# Minibinder designs against an NAD-glutamate dehydrogenase ACT1 domain protein

The target was the NAD-glutamate dehydrogenase N-terminal ACT1 domain-containing protein from Methylobacterium tarhaniae.

Target sequence: MIRDRLIEAVTDAVGGQAEYGEFVRDLFGRVSVDDLGDYAPASLATLTVAARDHLARPRRPGRPADVALHDVRVTRGRQSQGITVVEVVDDNRPFLLDSTLAALTAHGLSPDLVAHPILGVERDSAGVLRRLVGETTAEANDGWVRESLIHIHVDRIEGEDR

Starting binder: MSIYEKIRVLLDELDRDGDPNKSAAARLIKAALSKVRADGGAKDLFELARLVGAALLADPAYRDAPQQLRDTTRISLHRAVRIVANQ

All structures and binding outcomes here were computed rather than measured, and may be mistaken.

## Design 1

The starting binder, the first working design, received p.Leu57His/p.Ile75Val/p.His78Thr, and the modelled interface deteriorated sharply. Leu57 had rested against target Phe95 and Asp98, while on binder helix 5, Ile75 had met target Leu97 and Val114, and His78 target Leu101 and Pro111. Shorter side chains at 75 and 78 may have covered this hydrophobic surface poorly, but no reliable pose emerged.

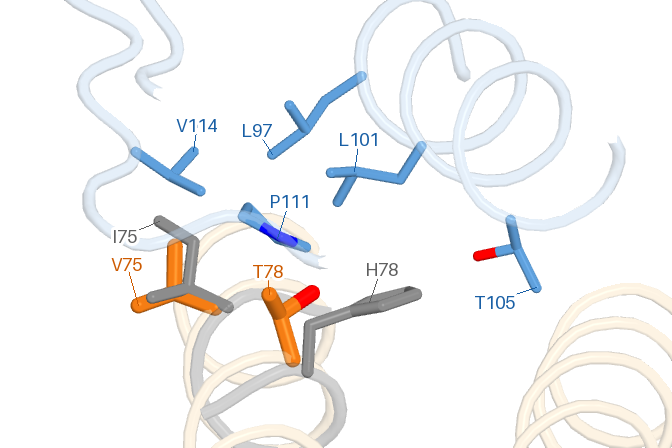
Changes p.His78Thr/p.Ile75Val overlaid on the earlier pose, with old side chains gray, new ones orange, and target Leu97, Leu101, Pro111 and Val114 blue. The close-ups each come from a single predicted structure, whose polar contacts are dashed; a bond that most other predictions lack is treated as absent in the text.

## Design 2

With p.Phe46Leu/p.Arg50Tyr/p.Arg70Thr/p.Ile75Val, the modelled interface deteriorated greatly. Phe46, on binder helix 3, had covered target Thr105 and the Gly108–Ser110 loop. Arg50 had grazed target Thr105, and Arg70 had leaned on target Phe95. Shrinking positions 46, 70 and 75 together perhaps removed too much packing, although the binder could not be placed confidently.

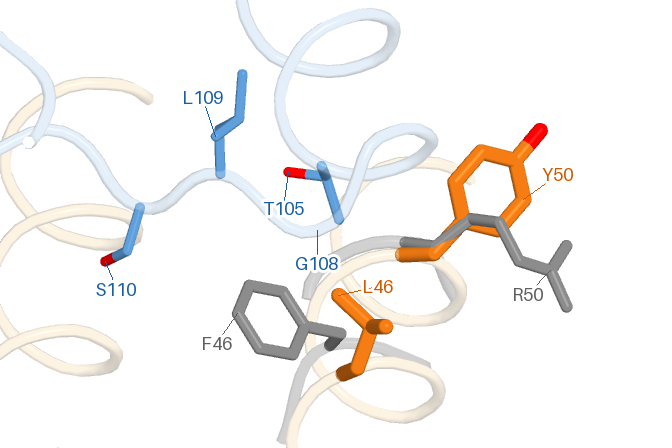
Changes p.Phe46Leu/p.Arg50Tyr on the earlier pose, beside target Thr105 and Gly108–Ser110.

## Design 3

The changes p.Tyr62Phe/p.Gln67Glu/p.Arg70Tyr/p.Ile75Ala made the modelled interface deteriorate severely. Binder Tyr62 and Gln67 had hydrogen-bonded to target Asp98 and Asn92, respectively. Phenylalanine lacked tyrosine's hydroxyl, and alanine offered little to target Leu97 and Val114. Both were plausible costs, but there was no dependable pose to check them against.

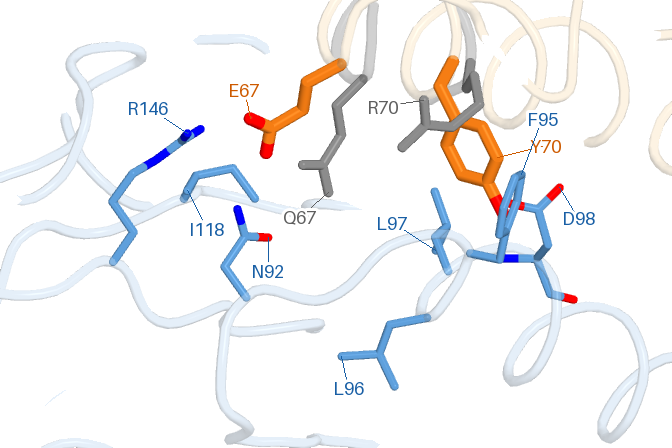
Changes p.Gln67Glu/p.Arg70Tyr on the earlier pose, with target Asn92, Phe95 and Ile118.

## Design 4

After p.Arg70Gln/p.Arg82His, the modelled interface deteriorated steeply. Binder Arg82 had formed a salt bridge with target Asp35, hydrogen-bonded to the Pro111 backbone and touched Asp112, while binder Arg70 had lain against target Phe95. Shortening both arginines may have loosened two separate parts of helix 5 at once. The new placement was uncertain.

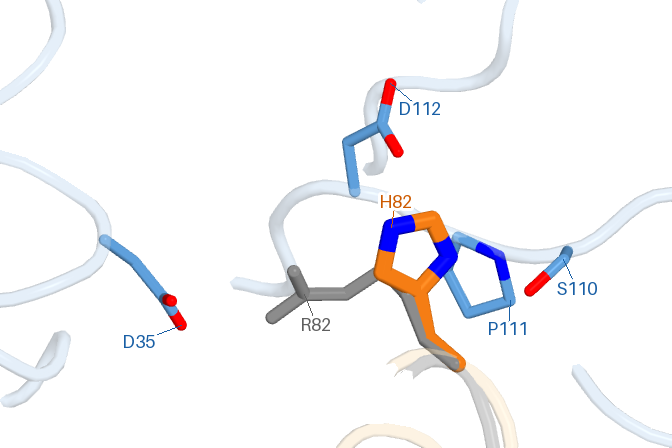
Change p.Arg82His on the earlier pose, near target Asp35, Pro111 and Asp112.

## Design 5

This design carried p.Lys35Glu/p.Arg50Met/p.Arg74Met, and its modelled interface deteriorated heavily, leaving no trustworthy pose. Binder Arg74 had held target Asp98 through a salt bridge and a backbone hydrogen bond, whereas binder Lys35 and Arg50 had made little or no contact. All three changes lowered the binder's net charge, possibly a disadvantage at this aspartate-rich site, but none could be blamed individually.

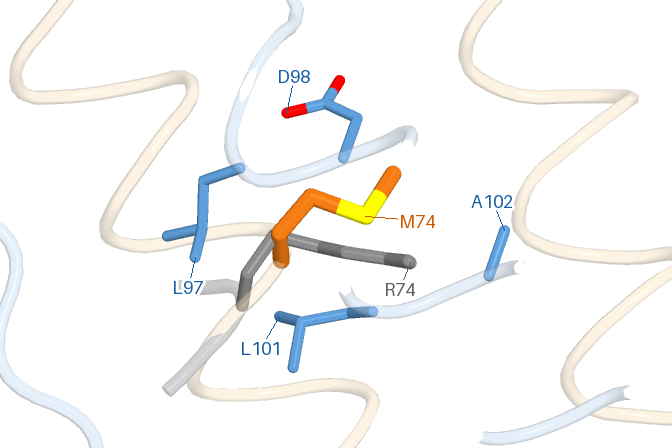
Change p.Arg74Met among target Leu97, Asp98, Leu101 and Ala102.

## Design 6

Introducing p.Leu57Val/p.Gln68Asn/p.Arg82Val led to a large deterioration of the modelled interface. Binder Gln68 had only brushed target Arg30, so the valines were likelier causes. Valine, a poor helix former, offered less reach toward target Phe95 from position 57 and no charge for target Asp35 from 82. The new contacts could not be established.

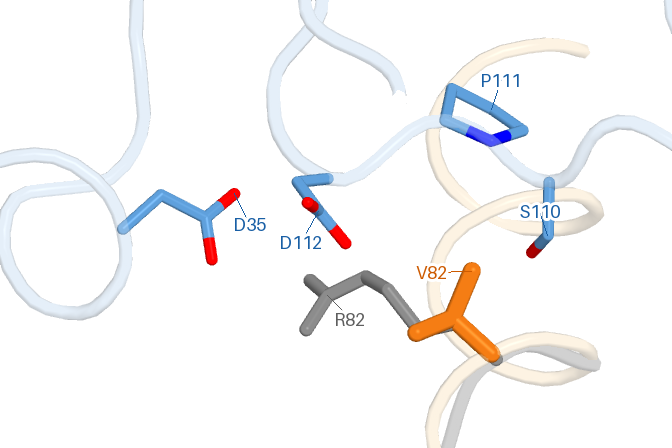
Change p.Arg82Val on the earlier pose, with target Asp35 and Ser110–Asp112.

## Design 7

Under p.Arg74Asn/p.His78Arg/p.Arg79His, the modelled interface deteriorated drastically. Binder Arg79 had paired with target Asp34 and Asp35, a role for which a mostly neutral histidine seemed ill suited. Arginine at 78 may also have brought charge against nonpolar target Leu101 and Pro111, though the pose was too uncertain to tell.

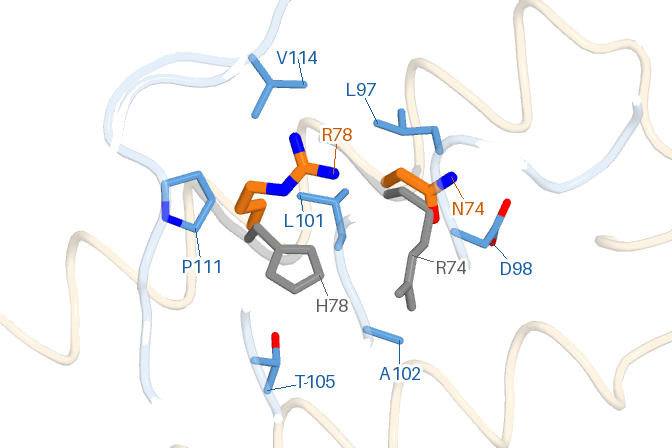
Changes p.His78Arg/p.Arg74Asn on the earlier pose, facing target Asp98, Leu101 and Pro111.

## Design 8

With p.Phe46Leu/p.Arg74Met/p.Asn86Arg, the modelled interface improved, and this became the working design. Binder Asn86 had lacked a stable partner, but arginine formed a salt bridge with target Asp112, despite the like charge of target Arg76 nearby. Binder Arg82 gained a hydrogen bond to the Asp112 backbone.

Met74 exchanged arginine's bonds to target Asp98 for hydrophobic contact with target Leu101, and Leu46 retained only target Gly108. The gains apparently outweighed these losses. Leu46 and Met74 had each appeared in a much poorer design, suggesting that the accompanying changes mattered.

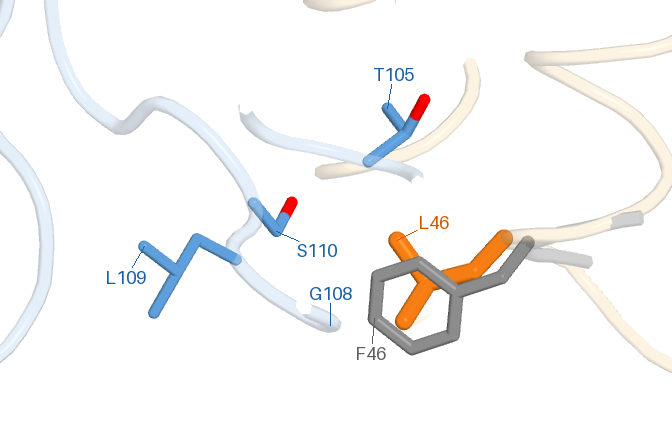
Change p.Phe46Leu beside target Thr105 and Gly108–Ser110.

## Design 9

Adding p.Asp71Glu/p.Ile75Val/p.Arg79Gln/p.Arg86Met to design 8 made the modelled interface deteriorate sharply, with no credible pose. Binder Asp71 had touched target Leu97 and hydrogen-bonded to His116, a fit that the longer glutamate might have disturbed. Neutral residues at binder positions 79 and 86 also ruled out their salt bridges to target Asp34, Asp35 and Asp112.

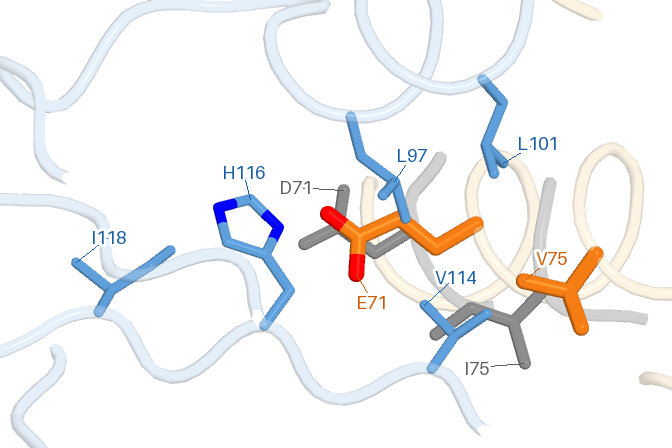
Changes p.Asp71Glu/p.Ile75Val near target Leu97, Val114 and His116.

## Design 10

The pair p.Arg50Lys/p.Arg82Gln caused the modelled interface to deteriorate. Lys50 made no lasting contact. Gln82 left target Asp35 and Asp112, instead hydrogen-bonding to the Leu109 backbone and touching Ser110. Elsewhere, binder Leu46, His78 and Arg79 lost target Gly108, Pro111 and Asp34, respectively. The new loop contacts seemingly could not repay these wider losses.

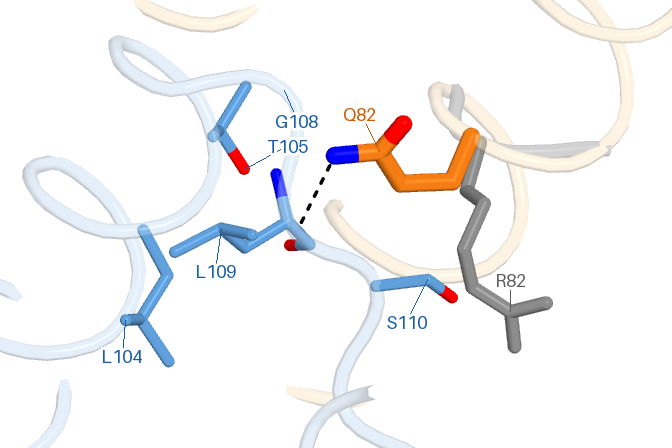
Change p.Arg82Gln near target Leu109 and Ser110, with the old binder overlaid on the new pose.

## Design 11

After p.Ala49Ser/p.Gln67Glu/p.Arg82His, the modelled interface was essentially unchanged, so design 8 remained the working design. Ser49, like alanine, only skimmed target Thr105. Glu67 kept target Ile118 but lost the hydrogen bond to Asn92. His82 traded target Asp35 and Asp112 for packing along Thr105 and Gly108–Ser110, with hydrogen bonds to Thr105 and the Leu109 backbone.

The binder shifted: its Lys22 paired with target Asp34, its Tyr62 met Phe95, and its His78 moved from Pro111 to Ala102. Binder Leu46 and Arg70 lost their packing, and the exchanges appeared to balance.

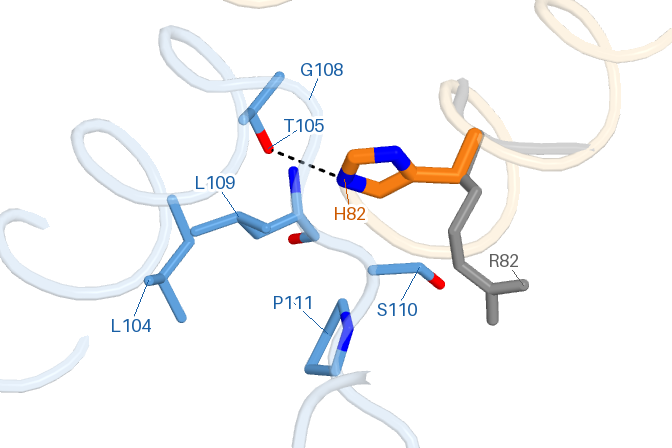
Change p.Arg82His near target Thr105 and Gly108–Ser110, with the old binder overlaid on the new pose.

## Design 12

When p.Tyr62Thr/p.Arg82Lys was introduced, the modelled interface deteriorated greatly. Lys82 preserved arginine's contacts with target Asp35 and Asp112, but the short Thr62, on binder helix 4, lost the hydrogen bond to target Asp98. Removing tyrosine was therefore the likelier cause, although it was not tested alone.

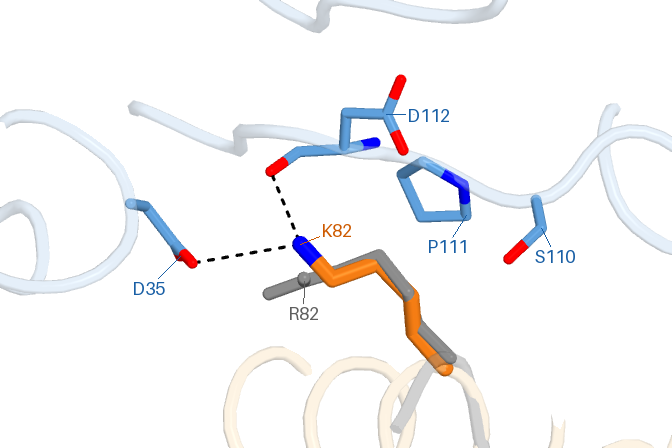
Change p.Arg82Lys with target Asp35, Pro111 and Asp112.

## Design 13

This design carried p.Leu57Gln/p.Gln68Arg, and its modelled interface improved, making it the working design. Gln57 stayed against target Phe95 while its amide added a hydrogen bond to Asp98. Arg68, early in binder helix 5, formed a salt bridge with target Glu135, hydrogen-bonded to the His116 backbone and lay against Arg30 and Ile118. These additions presumably outweighed repulsion from target Arg30, though either change could have supplied most of the gain.

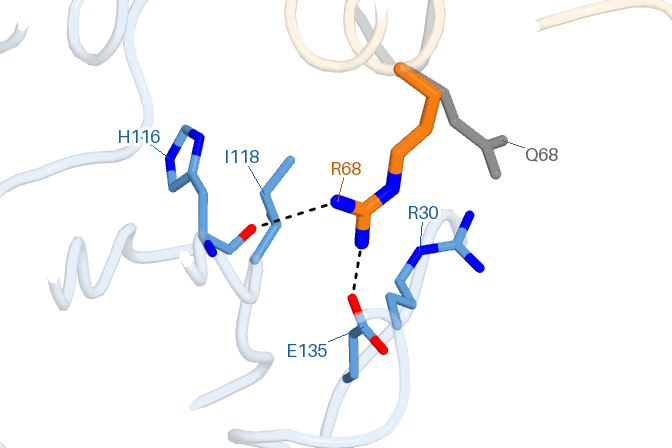
Change p.Gln68Arg among target Arg30, His116, Ile118 and Glu135.

## Design 14

With p.Leu46Thr/p.Asp71Val applied to design 13, the modelled interface deteriorated severely and the pose became unreliable. Valine removed a like charge near target Asp98, but could not reproduce Asp71's hydrogen bond to target His116. That loss may have dominated, or the shorter Thr46 may have fallen short of target Gly108.

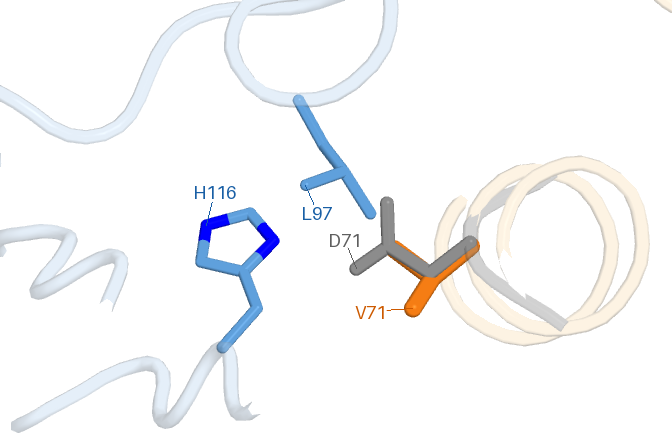
Change p.Asp71Val on the earlier pose, beside target Leu97 and His116.

## Design 15

Following p.Asp15Glu/p.Ala26Gly/p.Ala49Val/p.Gly53Ala, the modelled interface improved over design 13, and the changes were kept. Val49, on binder helix 3, settled against target Thr105, which the smaller alanine had not consistently reached. Binder positions 15, 26 and 53 had no stable target contacts before or after. The added packing was a plausible explanation, but indirect effects of the other changes could not be excluded.

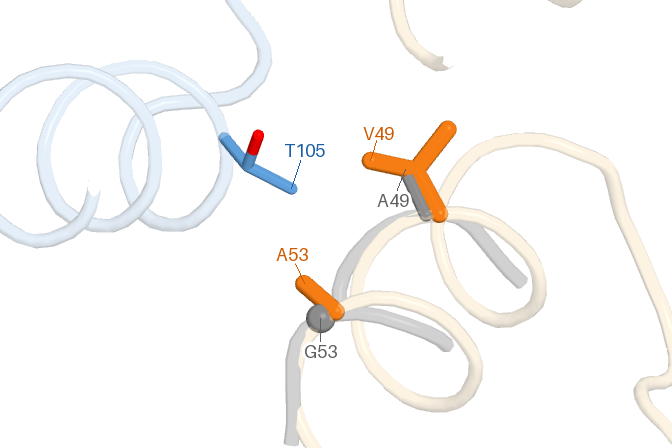
Changes p.Ala49Val/p.Gly53Ala with target Thr105.

## What the predictions favored

Design 15 was the best overall, combining the changes from designs 8, 13 and 15. Its modelled interface was confidently predicted and greatly improved over the start.

Final binder: MSIYEKIRVLLDELERDGDPNKSAAGRLIKAALSKVRADGGAKDLLELVRLVAAALQADPAYRDAPQRLRDTTMISLHRAVRIVARQ

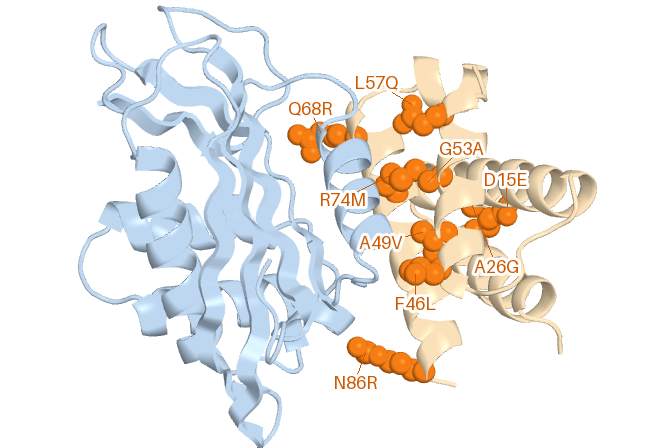
The final complex, with the target pale blue, the binder pale orange and side chains differing from the start as orange spheres.

The predictions favored a binder whose helix 5 combined central packing with charged flanks. Ile75, Met74 and His78 covered the target's nonpolar Leu97, Leu101, Pro111 and Val114. Binder arginines at 79, 82 and 86 engaged target Asp34, Asp35 and Asp112, while Arg68 reached target Glu135 at the other end.

Around this core, the favored side chains were hydrogen-bonding ones: binder Gln57 and Tyr62 for target Asp98, Gln67 for target Asn92, and Asp71 for target His116. Nonpolar binder Leu46 and Val49 met target Thr105, and the long binder Arg63 and Arg70 rested on target Phe95.

The predictions disfavored designs that shortened binder Ile75 or replaced Tyr62, Arg70, Asp71, His78 or Arg79, although those changes always came with others. Binder position 82 tolerated histidine in one shifted pose, but arginine remained the best-supported choice.